Nanobody mutations at a polar site on a DUF4174 protein

How does a binder grip a surface whose side chains are already well served by water? This site on a DUF4174 domain-containing protein from Cyanophyceae offers a glutamine-rich helix, a little nonpolar surface and several charged groups. Burying any of its polar groups costs hydration, which the binder must repay through hydrogen bonds, salt bridges or close packing.

The target sequence is: MFNLGSYQWKNRLLLVFAPTESSPNYQQQMQLLQRQAAGLNDRDLLVIELFKEGESRIENQIIDESTAAQLRNRFNITSEEFSVILVGKDGTQKRRDKSPVTPDIIFKQIDAMPMRRQEMQQRRS

The starting nanobody is: QVQLVESGGGMVQPGGSLRLSCAASGFTFSYFYMSWVRRAPGKGPEWVSVINDDGDTTSYADSVEGRFTISRDNAKNTLYLQMNSLKPEDTALYYCARTFRFTSGVRFAYWGQGTQVTVSS

Folding the sequences together gives this model.
């Protein structure tokens, strides 16, 4: 069963809310993110697509309709809203944008976080 | 409306070849990674291949690697699957799907009606 808590302390989450997959804002946001796969992976950042109508998903796993509705309610997403929400590894919301956001802006904010700074300074043996 | 229409299936003998096409409309095709997925009789969907948005990076399931080639023509909004050295195990209904990144997932919001490929002697 999908649960945001299972990602706590493992992943950062980027929640992309849209009314449907036909939303121009959603399509623009996904195009921007697809081009930055290496940067997303380096930051343990998972993208979660959450629709009012359509198949919501995280990476290659479909999220059932009731779970998607609960997440929309938790973040106060209205029926026609497009929003992008960054959730840190501690499970708390770090930013909310109502239009597409470039990955560079998201990455810069993540890279300024204390936990991320520690990750970047750690040496691989 | 997102619409994906597959074609090019048919009956072929083992060792033969087929080329599948998928015509896309209702979205900006060049923005999205695309996948082929297949469903064999009595089985659930199986991921086959994925291609990135500009077509220069691809990935394949182990069972088809070296035999199948995914490609796309963004000017024609069309996805392709060249299938060579076909085996009876490749018999399935083949679907194209819009996808995010390289994924082996098999549940997609948008996929077509499928095109049947039958490999039998």
């Amino acid at each position: 069963m999908f649960n945001l808590g299972s990602y706590q302390w493992k992943n950062r989450l980027l929640l992309v809310f849209a009314p449907t997959e036909s939303s121009p804002n959603y399509q623009q946001q996904m195009q921007l993110l697809q081009r930055q796969a290496a940067g997303l992976n380096d930051r343990d950042l998972l993208v979660i697509e959450l629709f009012k109508e359509g198949e919501s998903r995280i990476e290659n796993q479909i999220i059932d309709e009731s779970t998607a509705a609960q997440l929309r309610n938790r973040f106060n997403i209205t029926s026609e809203e497009f929003s992008v929400i960054l959730v840190g590894k501690d499970g708390t919301q770090k930013r909310r944008d109502k239009s597409p956001v470039t990955p560079d802006i998201i990455f810069k904010q993540i890279d300024a976080m204390p936990m991320r700074r520690q990750e970047m300074q750690q040496r691989r043996s | 409306q997102v619409q994906l229409v597959e074609s090019g299936g048919g009956m072929v003998q083992p060792g033969g070849s087929l080329r599948l096409s998928c015509a896309a409309s209702g979205f900006t095709f060049s923005y999205f990674y695309m996948s082929w997925v297949r469903r064999a009789p009595g089985k659930g969907p199986e991921w086959v291949s994925v291609i990135n948005d500009d077509g220069d990076t691809t990935s394949y399931a182990d069972s088809v690697e070296g035999r199948f080639t995914i490609s796309r023509d963004n000017a024609k909004n069309t996805l392709y699957l060249q299938m060579n050295s076909l085996k009876p195990e490749d018999t399935a209904l083949y679907y194209c799907a819009r996808t995010f990144r390289f994924t082996s997932g098999v549940r997609f919001a948008y996929w077509g009606q499928g095109t049947q490929v039958t490999v039998s002697s």

Residues are numbered sequentially along each chain, not by an antibody scheme. All structures and changes in binding here come from computation, not from measurement. Each trial mutates the incumbent, the best binder up to that point.

1. In the binder, T28 of CDR1 makes a backbone hydrogen bond to target Q27, and F108 of CDR3 grazes target E55. Does the binder attach better after T28E and F108L? No, it is predicted to attach less well. The variant has no reliable pose, and neither mutation can be blamed alone.

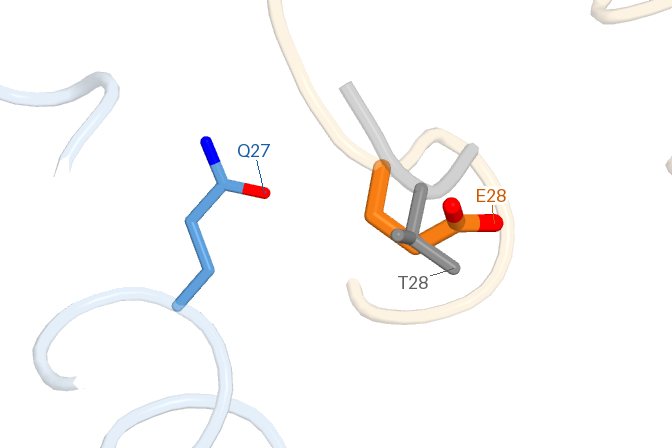
T28E beside target Q27, with the old side chain gray, the new one orange and target residues blue. In every panel, a dashed line is a polar contact in that particular model; the description keeps to bonds found in a majority of the models.

2. In CDR3, R98 forms a salt bridge with target E21, and A109 rests against target E55. Is the pair R98N and A109E enhancing, neutral or detrimental? Detrimental to predicted affinity. The new pose is uncertain, but removing a positive charge and adding a negative one near two target glutamates is a plausible cause.

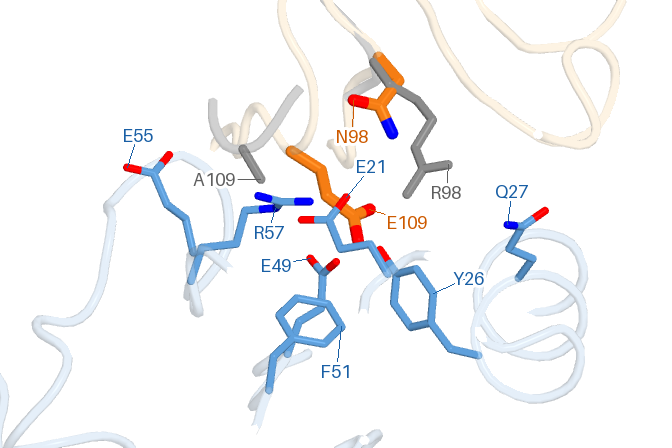
R98N and A109E laid onto the incumbent's pose, near target E21 and E55.

3. The CDR3 ring of F100 lies against target M30, L33, Q34 and V47. Would F100H make binding worse or better? Worse, in the prediction. No dependable pose emerges, though a smaller, more polar ring probably suits this largely nonpolar patch poorly.

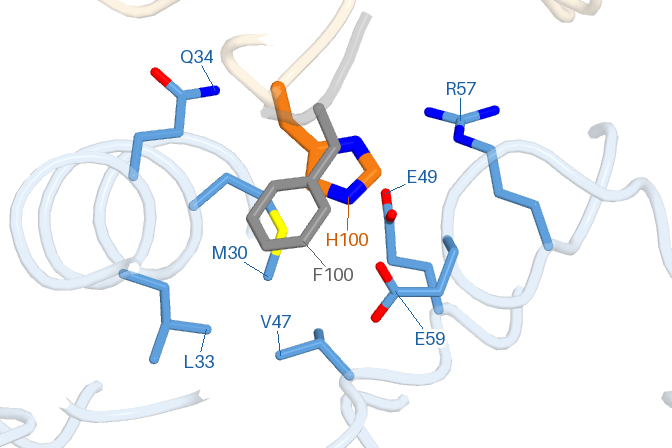
F100H among target M30, L33, Q34 and V47.

4. R107 in CDR3 has no steady contact with the target. If R107W goes in, does binding go down? No, predicted binding holds steady, and the incumbent stays. The variant cannot be placed with confidence, so what the tryptophan touches is unknown.

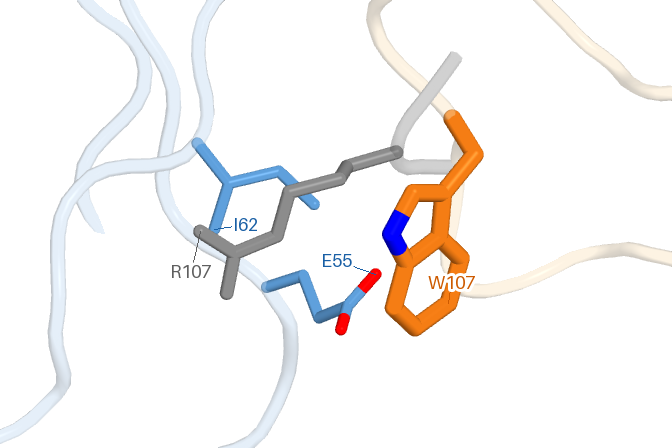
R107W laid onto the incumbent's pose, near target E55 and I62.

5. Binder A109 sits against target E55. Does A109H improve attachment? No, computed attachment is about as before, so alanine stays. The histidine meets target R57, while binder Q1 hydrogen-bonds to target S22 and binder R107 touches target N60. Added contacts evidently need not bring a net gain.

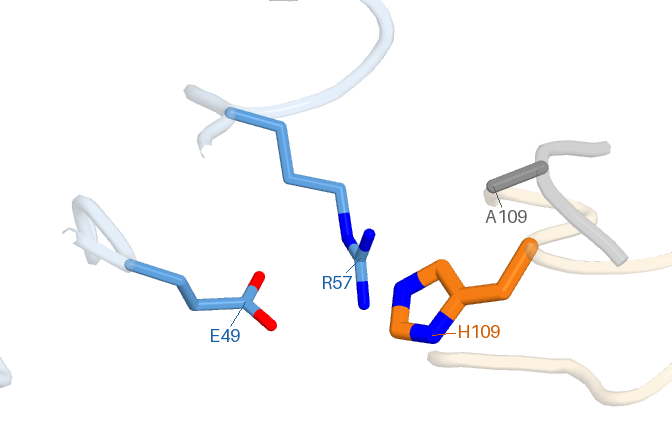
A109H near target E49 and R57, with the old binder laid onto the new pose.

6. R101 in CDR3 lies along target A37 and L40, hydrogen-bonds to N41 and forms a salt bridge with E59. How should the effect of R101I be classed? As enhancing predicted affinity, and the variant becomes the incumbent. I101 only brushes target Q34 and A37, while binder R107 gains a hydrogen bond to the backbone of target E59. Perhaps the arginine's contacts do not repay the cost of dehydrating and ordering it, and a compact side chain lets the loop settle.

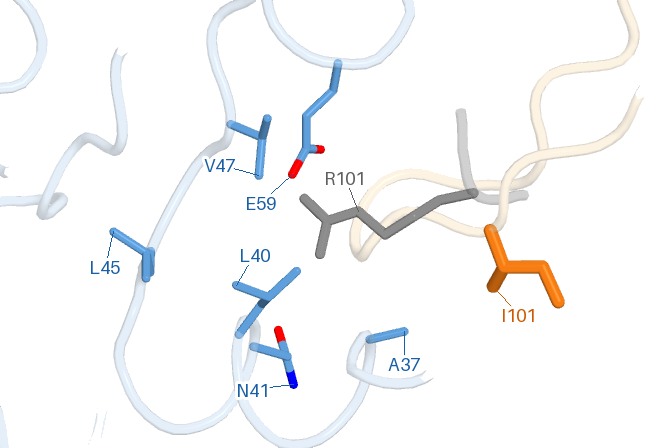
R101I near target A37, L40, N41 and E59.

7. T103 in CDR3 touches target N41 and hydrogen-bonds to target E59. Would T103S leave the binder better or worse? Neither, as modelled, and the incumbent stands. The serine keeps the contact but hydrogen-bonds to N41 in place of E59, apparently an even trade.

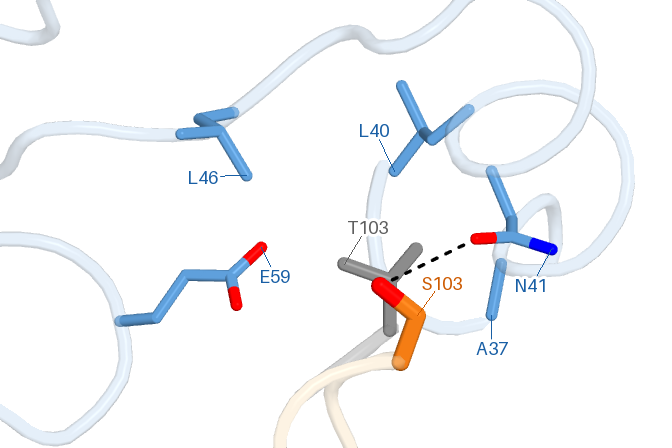
T103S with target A37, N41 and E59.

8. In CDR1, T28 hydrogen-bonds to target Q27 through both backbone and side chain, and Y31 covers target Q27, Q28 and Q31. Does binding drop with T28I and Y31F? No, it is predicted to rise, and both are carried forward. I28 keeps the backbone bond and fits against target P24 and Q27, while F31 covers the same glutamines. Binder T99 loses a backbone bond to target Q34. The added nonpolar packing may explain the gain, although this trial cannot separate the mutations.

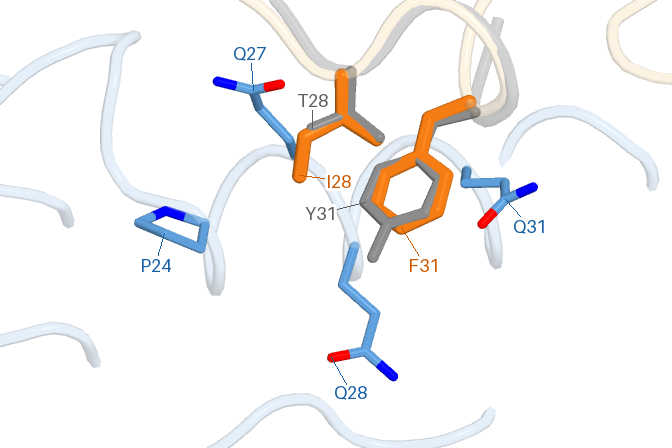
T28I and Y31F against target P24, Q27, Q28 and Q31.

9. Binder T103 now rests on target A37 and N41, without its bond to E59. Does T103S make this incumbent attach better? Yes, modelled attachment improves, and serine is kept. S103 still touches N41, and backbone hydrogen bonds appear from binder S30, I101 and S104 to target Q31, Q34 and E59, respectively. Dropping a methyl group may let the loops seat more closely. The same mutation is neutral in trial 7, so its surroundings matter.

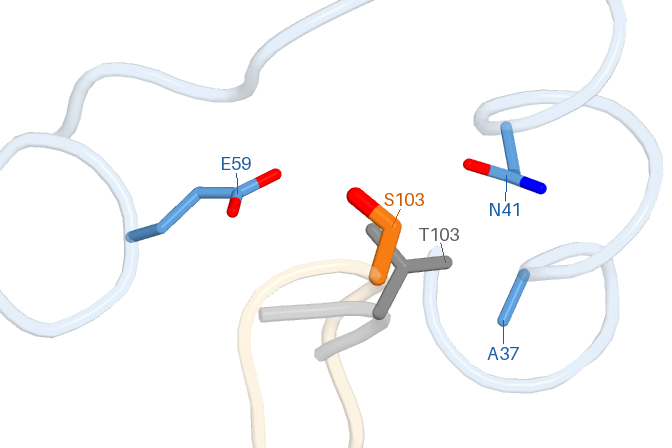
T103S beside target A37, N41 and E59.

10. S104 in CDR3 hydrogen-bonds to target E59 through both backbone and side chain. Is S104R enhancing, neutral or detrimental? Its computed effect is detrimental. The arginine scarcely reaches E59, and target Q34 loses its backbone bond with binder I101 while gaining one with binder F31. A well-placed hydroxyl seems to serve this carboxylate better than a long side chain of opposite charge.

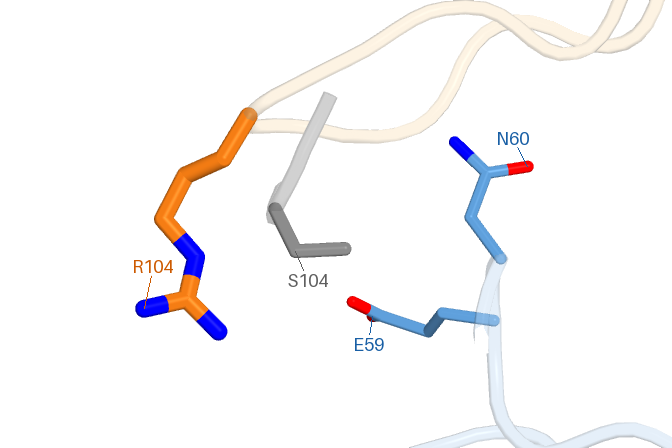
S104R near target E59 and N60.

11. Y33 in CDR1 leans on target Q34, to which binder I101 makes a backbone hydrogen bond. Would Y33F with I101L bind worse or better? Worse, by prediction. F33 touches target Q34 and R35, and both it and binder F31 gain backbone bonds to Q34. L101, however, loses that bond and only skims target Q34 and A37. Leucine's different branching may unsettle the loop, but the lost tyrosine hydroxyl could also contribute.

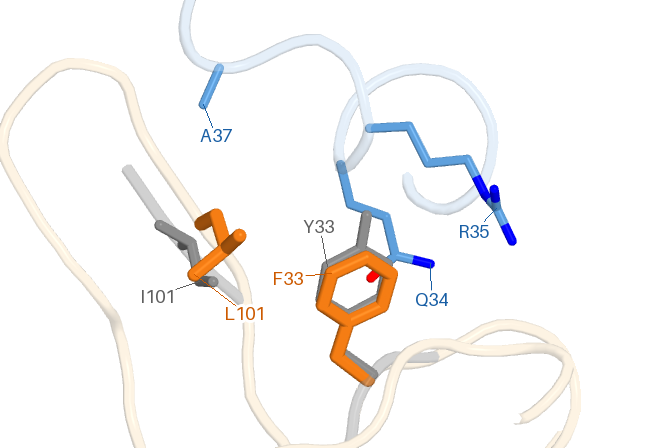
Y33F and I101L around target Q34, R35 and A37.

12. Binder R98 pairs with target E21, and binder F100 lies on target M30, L33 and Q34. Does binding fall with R98S and F100I? Yes, predicted binding falls steeply. S98 has no steady partner, and I100 makes only glancing contact with target Y26, M30 and Q34, although binder F102 now meets target M30 and V47. Losing the salt bridge and the ring's packing together probably explains the drop, in unknown shares.

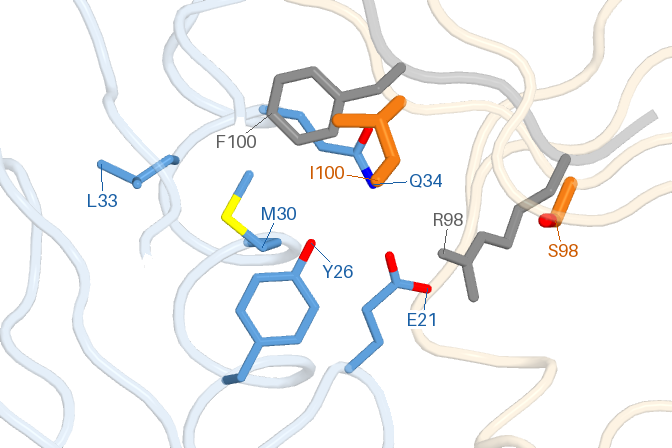
R98S and F100I with target E21, Y26, M30, L33 and Q34.

13. V106 in CDR3 only grazes target N60. Is attachment better after V106M? No, it is expected to be much the same, and valine remains. Methionine also just grazes N60, suggesting that the extra length finds little to grip. Elsewhere, binder S104 loses its backbone bond to target E59, and binder R98 nears the like charge of target R57.

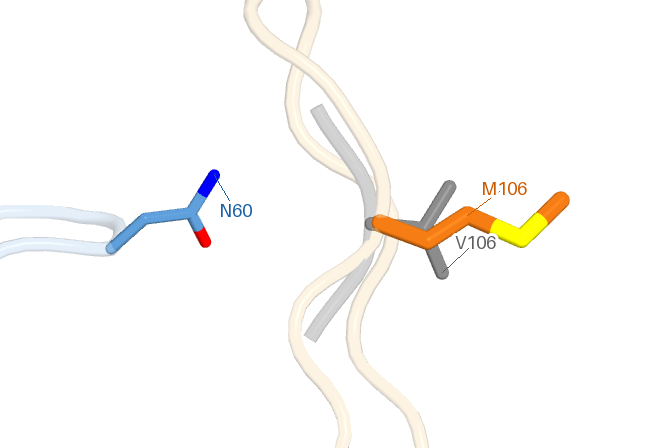
V106M beside target N60.

14. Binder Y33 presses against target Q34. Does Y33N enhance affinity, harm it or leave it alone? It enhances predicted affinity and joins the incumbent. N33 hydrogen-bonds to Q34, binder F102 gains contact with target M30, and binder F100 leaves target L33. A short amide plausibly partners this glutamine better than a bulky ring does.

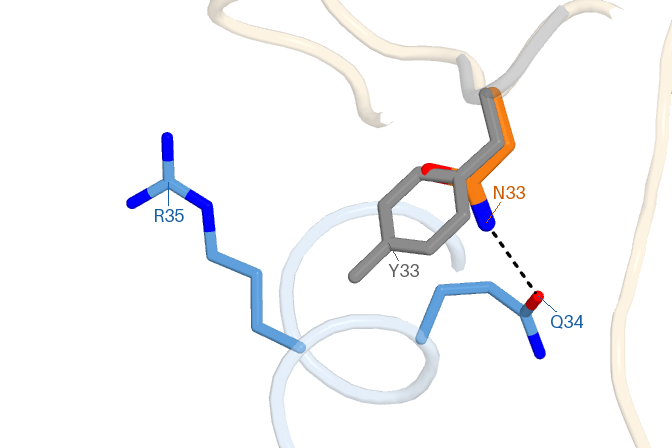
Y33N next to target Q34 and R35.

15. Binder F31 covers target Q27, Q28 and Q31, and F102 in CDR3 lies against target M30 and E59. Would F31V with F102K make the binder worse or better? Far worse, as computed. With no trustworthy pose, the loss of two broad aromatic faces is only a likely cause, and either mutation could dominate.

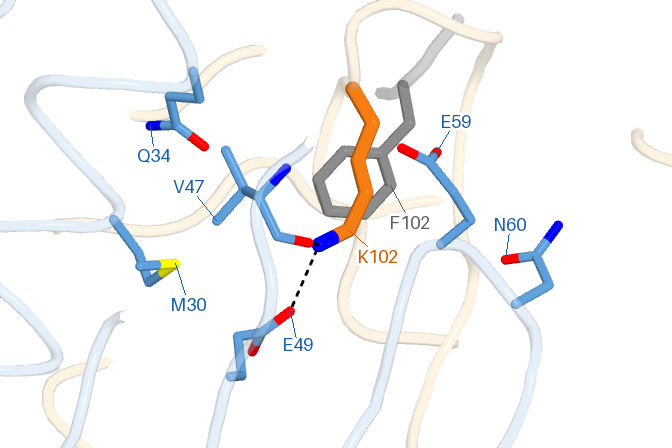
F102K among target M30, V47, E49 and E59.

16. Binder F31 spans target Q27, Q28 and Q31. If F31Y restores the original tyrosine, does binding go down? No, it holds steady in the model, and phenylalanine stays. The ring touches the same glutamines, so the hydroxyl appears unimportant. This points to T28I as the likelier source of the gain in trial 8.

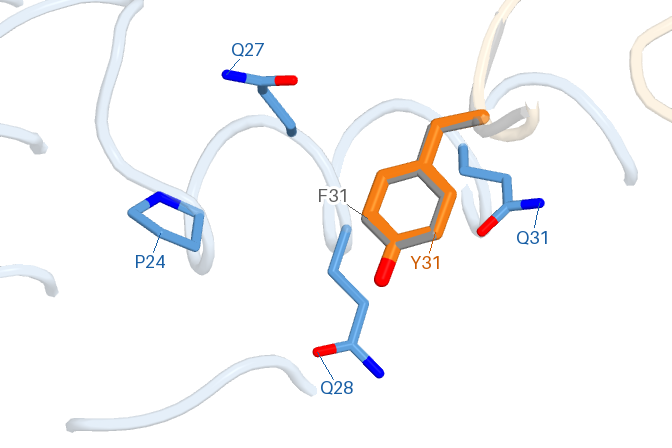
F31Y against target Q27, Q28 and Q31.

17. Binder I101 makes a backbone hydrogen bond to target Q34. Does the binder attach better with I101T? No, predicted attachment weakens. T101 loses the bond and just brushes target A37. Threonine branches at the same carbon as isoleucine, so branching alone seems insufficient, and nonpolar bulk may help position the backbone.

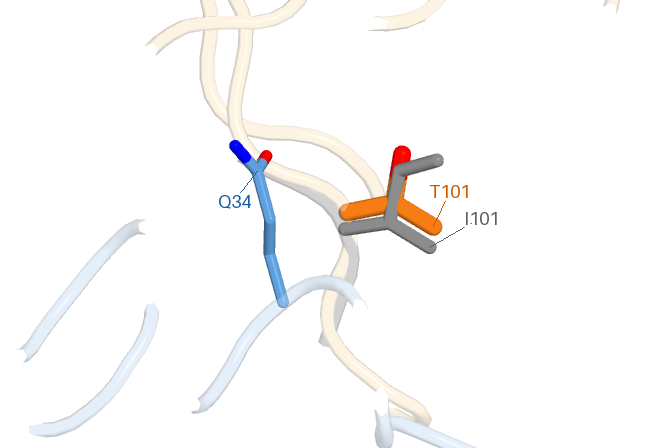
I101T near target Q34.

18. The ring of binder F31 rests across target Q27, Q28 and Q31. Is F31H enhancing, neutral or detrimental? Detrimental to modelled affinity. Histidine keeps those contacts and even adds a hydrogen bond to Q31, so the contacts do not explain the loss. Its smaller, more polar ring may repay burial less well than phenylalanine or tyrosine does.

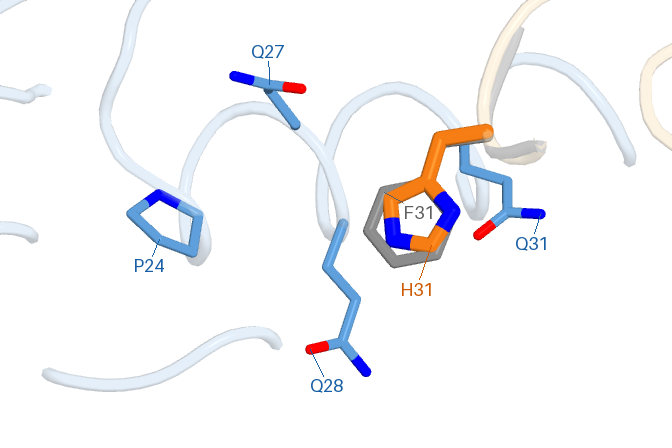
F31H against target Q27, Q28 and Q31.

The best design overall comes from trial 14 and carries T28I, Y31F, Y33N, R101I and T103S. It is predicted to bind far better than the start, and its interface is modelled with confidence.

Its sequence is: QVQLVESGGGMVQPGGSLRLSCAASGFIFSFFNMSWVRRAPGKGPEWVSVINDDGDTTSYADSVEGRFTISRDNAKNTLYLQMNSLKPEDTALYYCARTFIFSSGVRFAYWGQGTQVTVSS

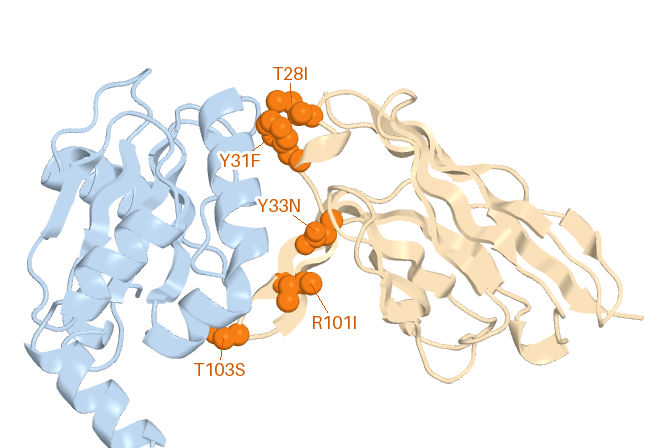
The whole final complex, with the target pale blue, the binder pale orange and side chains that differ from the start as orange spheres.

Along the target's glutamine-rich helix, the predictions favor nonpolar packing beside short polar partners. That means isoleucine at binder position 28 against target P24 and Q27, phenylalanine or tyrosine at 31 across the glutamines, and asparagine at 33 bonding to target Q34. In CDR3 they favor aromatic rings at 100 and 102 around target M30, isoleucine at 101, and small serines at 103 and 104 beside target N41 and E59. Salt bridges complete the modelled interface, joining binder R98 to target E21, binder D53 and D54 to target R35, and binder R107 to target E49. The evidence for positions 28, 98 and 102 rests on paired mutations, and the aspartates are untested.

The predictions disfavor histidine at binder position 31 or 100, arginine or threonine at 101, and arginine at 104. The largest predicted losses come from paired mutations that remove an aromatic contact together with a second ring or the salt bridge to target E21.